Student: The target is the potential acrAB operon repressor from Bacillota: MGNRKEEILIVALHLFARDGYEAVSVSQIAGELDMTKGALYRHYKSKRDIFDSIVKRMEQQDGEQASDYDMPEDEKESMPEEYEDISLDDFVEYSKSMFEYWTEDDFASSFRKMLTIEQFRSEEMQNLYQQYLVSGPAEYVKELFKNMKMNHPEENAVKFYANMFFYYSLYDGAANKTKAKSQFEQMLDRIVEEMKKYEL

The starting nanobody, numbered sequentially, is: EVQLVESGGGLVQPGGSLTLSCAASGSPDAISRMAWYRQAPGKKRELVAGILSIGITFYMDSVKGRFTISRDNAKNSVYLQMNSLRAEDTAVYYCAAKLYGILGSLPYWGQGTLVTVSS

In silico complex, binder last:
Amino acid sequence: MGNRKEEILIVALHLFARDGYEAVSVSQIAGELDMTKGALYRHYKSKRDIFDSIVKRMEQQDGEQASDYDMPEDEKESMPEEYEDISLDDFVEYSKSMFEYWTEDDFASSFRKMLTIEQFRSEEMQNLYQQYLVSGPAEYVKELFKNMKMNHPEENAVKFYANMFFYYSLYDGAANKTKAKSQFEQMLDRIVEEMKKYEL
Amino acid sequence: EVQLVESGGGLVQPGGSLTLSCAASGSPDAISRMAWYRQAPGKKRELVAGILSIGITFYMDSVKGRFTISRDNAKNSVYLQMNSLRAEDTAVYYCAAKLYGILGSLPYWGQGTLVTVSS
């Protein structure tokens, strides 16, 4: 049972994702769980401690996946050959799964929304948003396309990944989430078909 | 492509100190996390410490209080200050960086630097 710390974390994340970090108080978080502010402080030292714990939780989830990667053998320059073995079709399927993760997983989608609100509040938050949702993924796609020997890998990476940003927003506002997801997948498939014709 | 270069390893006596350094180049401004891993002979590689660009740190339990990770974003560098070293800290230490990719993260690894703790 001992999951009260987790309950506080989830409630706080949902409130941050709805109202933004500054607008949410520790009293409000505690009130959602029918606990006193003092009881909440037995688990977290501050509102910032709760926020930092949300980020640590995301890194732990990512770290569990990262613990599955073994050491690359002595490199050889970060293993570019691994990138050459993955097909564009497999990468498309991974991208559809990641879209589902960032839009439909309760924790991940709330984390994305929280960062989306917070990116305008400080350079710290802007950097975190960029690393998780913009420049990190874009650089990843660029490196993959370079390893596939795709023409114009930087431009095509932006085209590929920008599709996800548009559809995150469309999904968030859509009355019909299934339709929004289908529209994303159809557009992604069209983008990839053009890449296969003209860039490979 | 991100490239990582470690330095600072060596031989040290129990109770001693070392500082490991790792410099990132290539595309370092996209990196979400930098970390130190270590691998002792016959063991799996394990996360020692990690740090985000916003200063949030992670440590394995056995090094908490003895090791300190820090990051200089202007130099695209990460450091591991290792104090109160023990024989079981002997390992090859690897700098790692992560881009957050489409499906999880993509790690980049340095070539490693040997730390030997011995009388």

Tutor: All structures and binding effects here are predicted, not measured.

Student: How does Gly104Pro in the binder's CDR3 change affinity for the target?

Tutor: It probably lowers it. Gly104 has no steady target contact, yet the proline variant cannot be placed reliably. The loop may need glycine's flexibility or small size. The starting design remains the baseline.

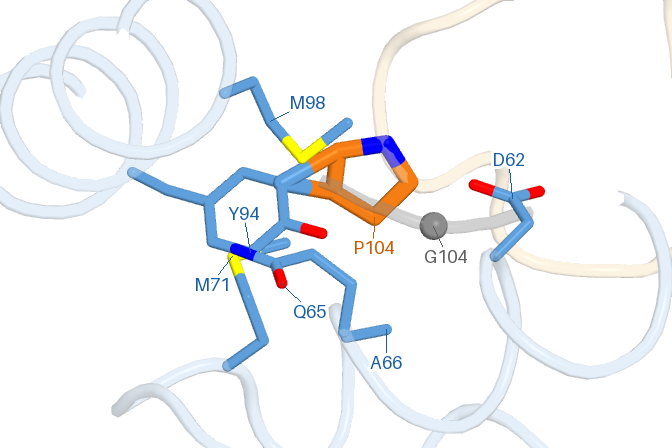
Gly104Pro near target Asp62, Tyr94 and Met98, with the old side chain gray, the new one orange and target residues blue. The close-ups each come from a single predicted structure, whose polar contacts are dashed; the text goes by what most predictions agree on, which may be fewer bonds.

Student: Does Lys98Arg weaken the interaction?

Tutor: No, the predicted interaction is essentially unaffected. This CDR3 substitution keeps the positive charge, and neither side chain consistently reaches the target. Lysine stays.

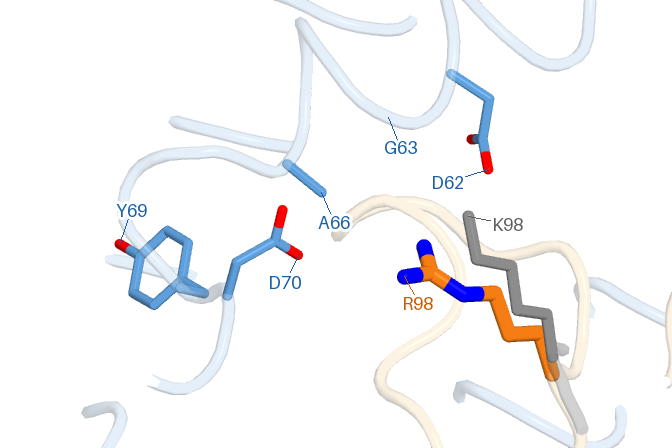
Lys98Arg near target Asp62 and Asp70.

Student: How's binding affected by Leu106Val?

Tutor: It isn't, really, in the prediction. The shorter CDR3 side chain loses target Tyr83 but still rests against Tyr140, while binder Tyr108 gains contact with target Glu143, perhaps compensating. The baseline keeps leucine.

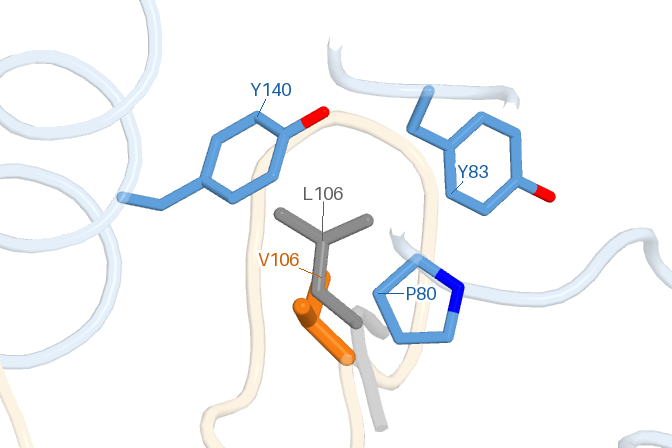
Leu106Val near target Tyr83 and Tyr140.

Student: Is binding preserved, improved, or reduced following Ser53Arg with Gly104Ile?

Tutor: Predicted binding is greatly reduced. In the baseline, CDR2's Ser53 hydrogen-bonds to target Gln131, whereas this variant has no dependable bound arrangement. Both substitutions add bulk and may crowd the interface, but their effects cannot be separated. Neither is kept.

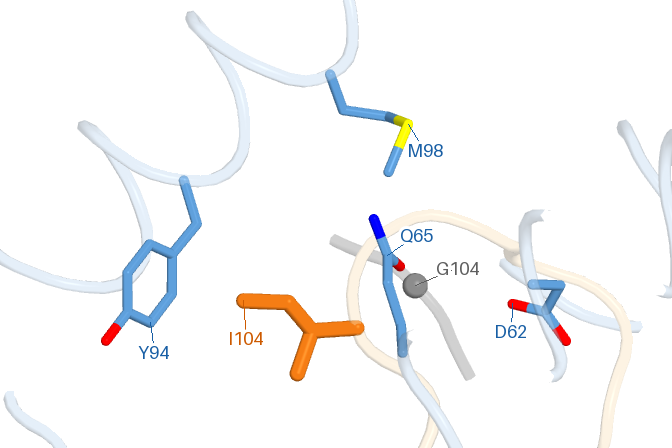
Gly104Ile, overlaid on the baseline pose, near target Asp62 and Tyr94.

Student: Is Arg33Tyr expected to increase affinity?

Tutor: No, a decrease is expected. Arg33 in CDR1 forms a salt bridge with target Glu59, and with tyrosine the binder's placement becomes uncertain. A rigid, neutral ring plausibly suits that acidic neighbour less well, so arginine stays.

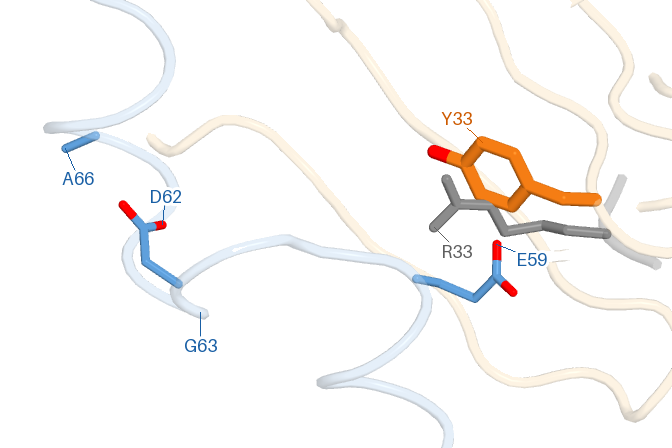
Arg33Tyr near target Glu59 and Asp62.

Student: How does Tyr100Leu change affinity?

Tutor: It probably leaves it unchanged. This CDR3 tyrosine lies against target Trp102 and Tyr132, whereas leucine meets Glu59 in a shifted pose. The binder loses Arg33's salt bridge and Leu103's contact with target Tyr94, but its Ser32 reaches target Gln131 and its Ile102 engages target Trp102. These exchanges may cancel, and the baseline stands.

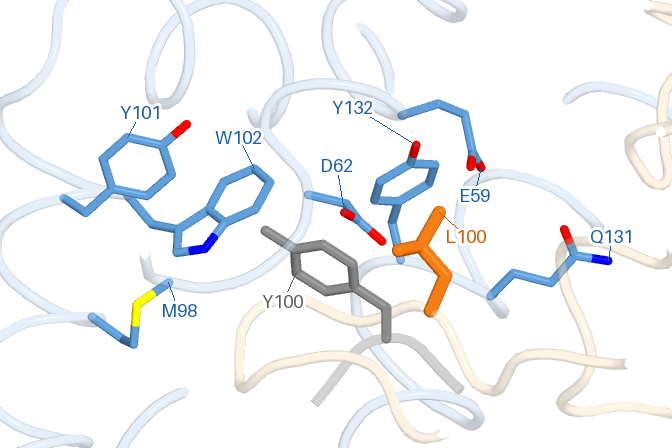
Tyr100Leu near target Glu59, Trp102 and Tyr132.

Student: Does Leu99Ile weaken the interaction?

Tutor: No, the modelled interaction tightens. This CDR3 position keeps its contact with target Glu139 and adds Gly136. Isoleucine branches closer to the backbone, which may fit the space beside that glycine. Binder Asp29 also gains a backbone hydrogen bond to target Ser135, and binder Leu106 meets target Glu143. This variant becomes the baseline.

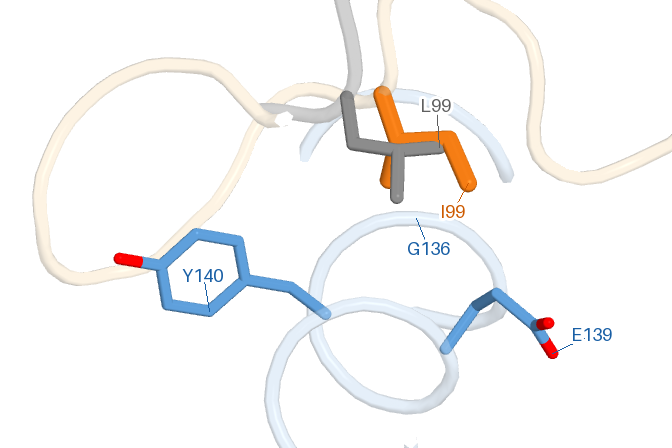
Leu99Ile near target Gly136, Glu139 and Tyr140.

Student: How's binding affected by Leu103Gly?

Tutor: Positively, the prediction says. In the baseline, this CDR3 leucine leans on target Tyr94 and Tyr140, with a backbone hydrogen bond to the latter. Glycine bonds through the backbone to Tyr94 instead. Target Glu59 gains a salt bridge from binder Lys98 and a hydrogen bond from binder Tyr100, which leaves target Trp102. Removing the side chain may let the loop settle more favorably. Gly103 is carried forward.

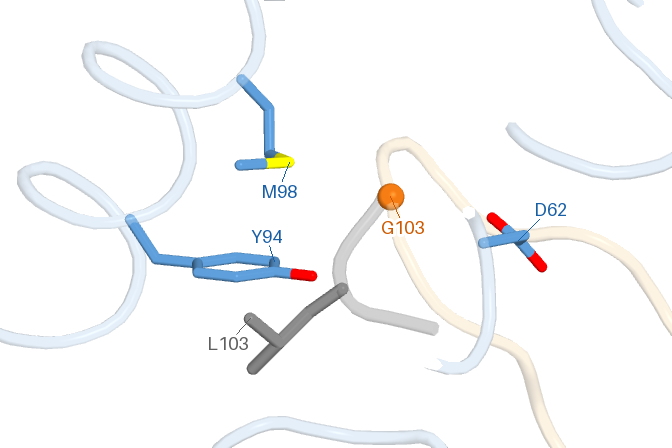
Leu103Gly near target Tyr94 and Met98, with the old binder overlaid on the new pose.

Student: Is binding preserved, improved, or reduced following Phe58Asp?

Tutor: It is predicted to improve. The CDR2 phenylalanine touches target Lys56 and Pro72, while aspartate has no lasting partner. Binder Tyr100 regains target Trp102 but loses its hydrogen bonds to Glu59 and Tyr132, and binder Ser32 leaves target Gln131. These contacts don't readily explain the gain. Asp58 joins the baseline.

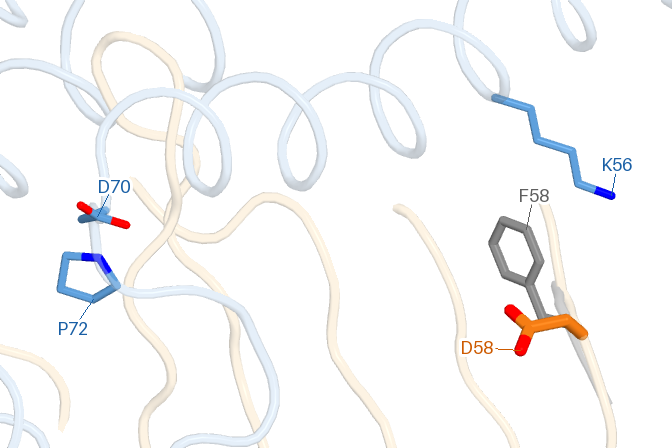
Phe58Asp near target Lys56 and Pro72.

Student: Is Ile31Ser expected to increase affinity?

Tutor: No, a large decrease is expected. Ile31 in CDR1 makes a backbone hydrogen bond to target Gln131, which serine only grazes. Hydrogen bonds also vanish from binder Glu1 to target Glu139 and Glu143, and from binder Ser27 to Glu139. Serine has the same backbone atoms, so isoleucine's hydrophobic bulk may be holding the loop in shape. It stays.

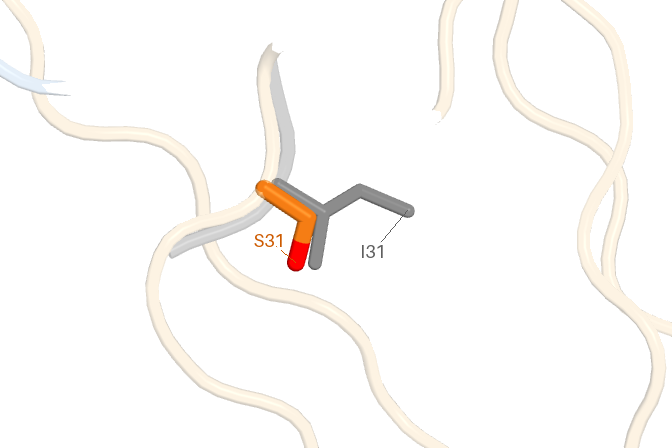
Ile31Ser, with no target residue close enough to be drawn.

Student: How does Ser105Tyr change affinity?

Tutor: It probably makes no difference. The CDR3 serine brushes target Tyr140, and the larger tyrosine still only skims it, along with Asp68 and Pro80. Binder Tyr100 and Pro107 pick up target Glu59 and Pro80, respectively, without evident benefit. Serine remains.

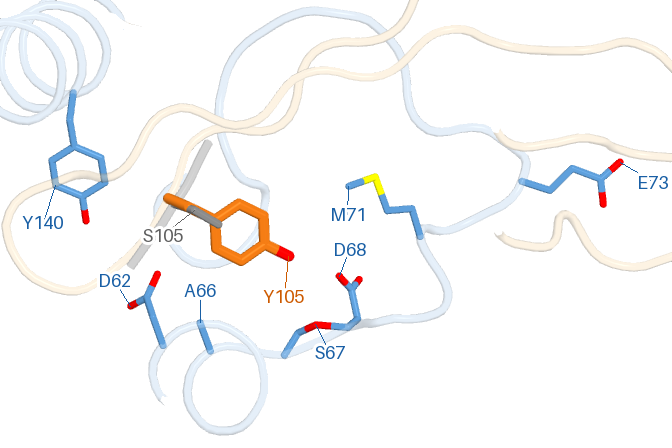
Ser105Tyr near target Asp68 and Tyr140.

Student: Does Ile56Val with Pro107Tyr weaken the interaction?

Tutor: No, it is predicted to tighten. Valine in CDR2 preserves the contact with target Asp52, and CDR3 position 107 stays at the fringe, near target Met79. The gains lie elsewhere: binder Ser32 hydrogen-bonds to target Glu59 and meets Tyr132, while binder Ile54 reaches target Asp52. The loops may adjust, though neither substitution can be credited alone. Both enter the baseline.

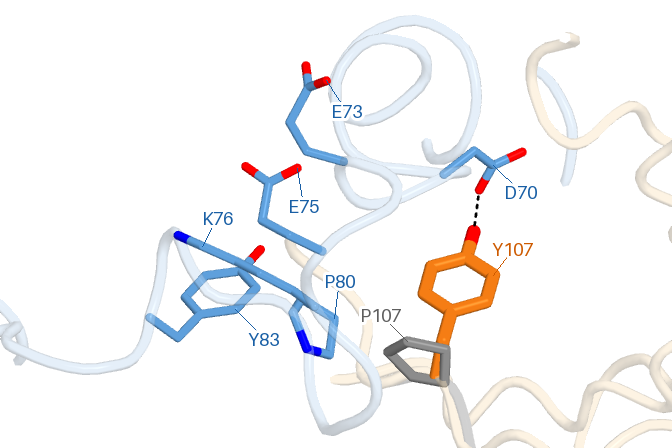
Pro107Tyr near target Glu75, Pro80 and Tyr83.

Student: How's binding affected by Gly101Trp?

Tutor: Hardly at all, as modelled. Where this CDR3 glycine scarcely reaches the target, tryptophan nestles among target Phe91, Tyr94, Pro137, Tyr140 and Val141. However, binder Ile102 loses target Phe91, Tyr161 and its backbone bond to Trp102, engaging target Tyr94 and Tyr101 instead. The two neighbours may compete for one hydrophobic pocket. Glycine is retained.

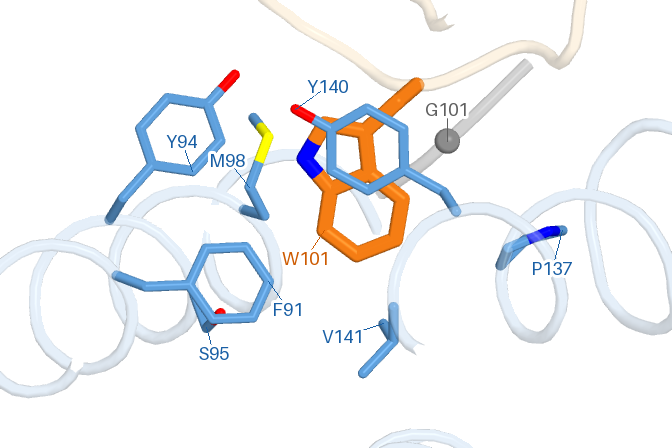
Gly101Trp near target Phe91, Tyr94 and Tyr140.

Student: Is binding preserved, improved, or reduced following Ser53Asn with Ile102Phe?

Tutor: Reduced, by prediction. Asparagine keeps the hydrogen bond to target Gln131. Phenylalanine touches more of the target's pocket, including Val141 and Phe160, but loses Tyr161 and the backbone bond to Trp102. Binder Ala30 and Ser32 also lose target Glu139 and Tyr132, respectively. The ring may be too bulky, but either substitution could be responsible. Neither is kept.

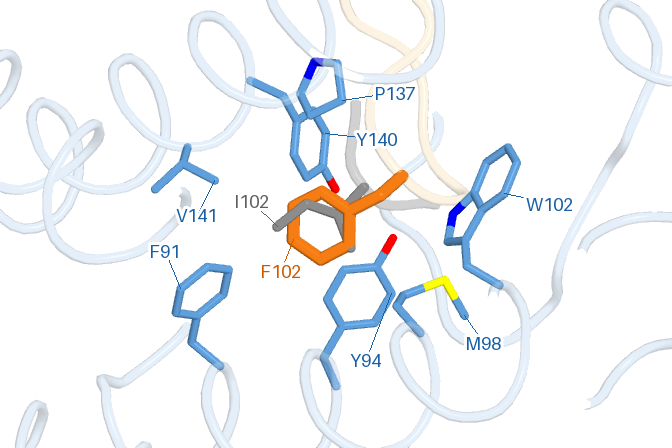
Ile102Phe near target Phe91, Met98 and Trp102.

Student: Is Tyr100Pro expected to increase affinity?

Tutor: No change is expected. Proline keeps target Tyr132 and trades Asp62 and Trp102 for Gln131. Together with the earlier leucine variant, this suggests that binder position 100 needs no aromatic ring. The baseline keeps tyrosine.

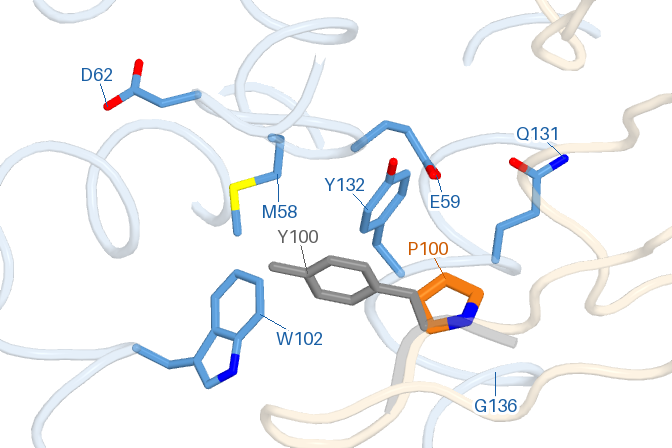
Tyr100Pro near target Trp102, Gln131 and Tyr132.

Student: How does Val56Asn with Leu106Val change affinity?

Tutor: It probably lowers it. Asparagine still contacts target Asp52, while valine at 106 keeps target Tyr140 and Glu143 and swaps Met79 for Tyr83, so the contacts explain little. Leu106Val alone is neutral on the starting design, which casts suspicion on the polar asparagine, but the baseline has since changed. Neither is kept.

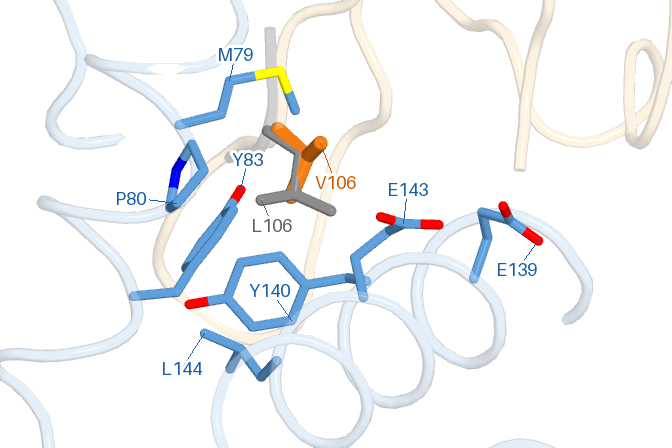
Leu106Val near target Met79, Tyr83 and Tyr140.

Student: Which design ranks best overall?

Tutor: The one carrying Ile56Val, Phe58Asp, Leu99Ile, Leu103Gly and Pro107Tyr. It is predicted to bind far better than the start, with a confidently modelled interface: EVQLVESGGGLVQPGGSLTLSCAASGSPDAISRMAWYRQAPGKKRELVAGILSIGVTDYMDSVKGRFTISRDNAKNSVYLQMNSLRAEDTAVYYCAAKIYGIGGSLYYWGQGTLVTVSS

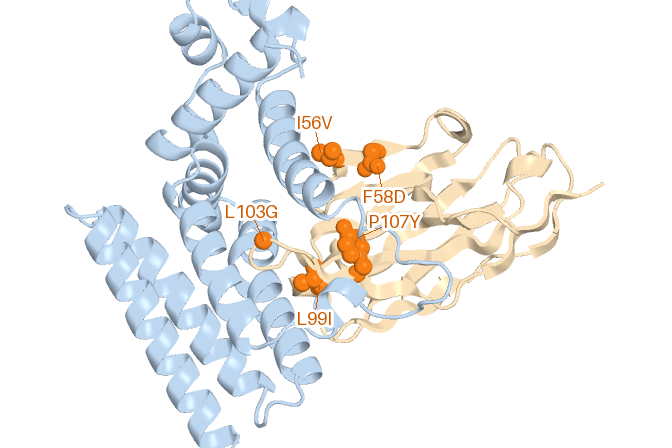
The final complex, with the target pale blue, the binder pale orange and side chains that differ from the start as orange spheres.

Student: What does this target want from a binder?

Tutor: The predictions favor a CDR3 with branched hydrophobic side chains. Binder Ile102 sits among target Phe91, Met98, Pro137, Tyr140, Tyr161 and Met164, binder Ile99 lies against target Gly136 and Glu139, and binder Leu106 covers target Met79, Tyr140 and Glu143. Glycine is favored at binder positions 103 and 104, perhaps letting this loop fit.

Polar partners surround that core. Binder Lys98 forms salt bridges with target Glu59 and Asp62, while binder Ser27, Ser32 and Ser53 hydrogen-bond to target Glu139, Glu59 and Gln131, respectively. The predictions also favor keeping the binder's Ile31, Arg33 and Asp58, and Val56 paired with Tyr107.

They disfavor serine at binder position 31, tyrosine at 33 and proline at 104, as well as enlarging 53 together with 102 or 104, or combining Asn56 with Val106. Extra aromatic bulk at 101 or 105 brings no predicted gain, even where it touches more of the target.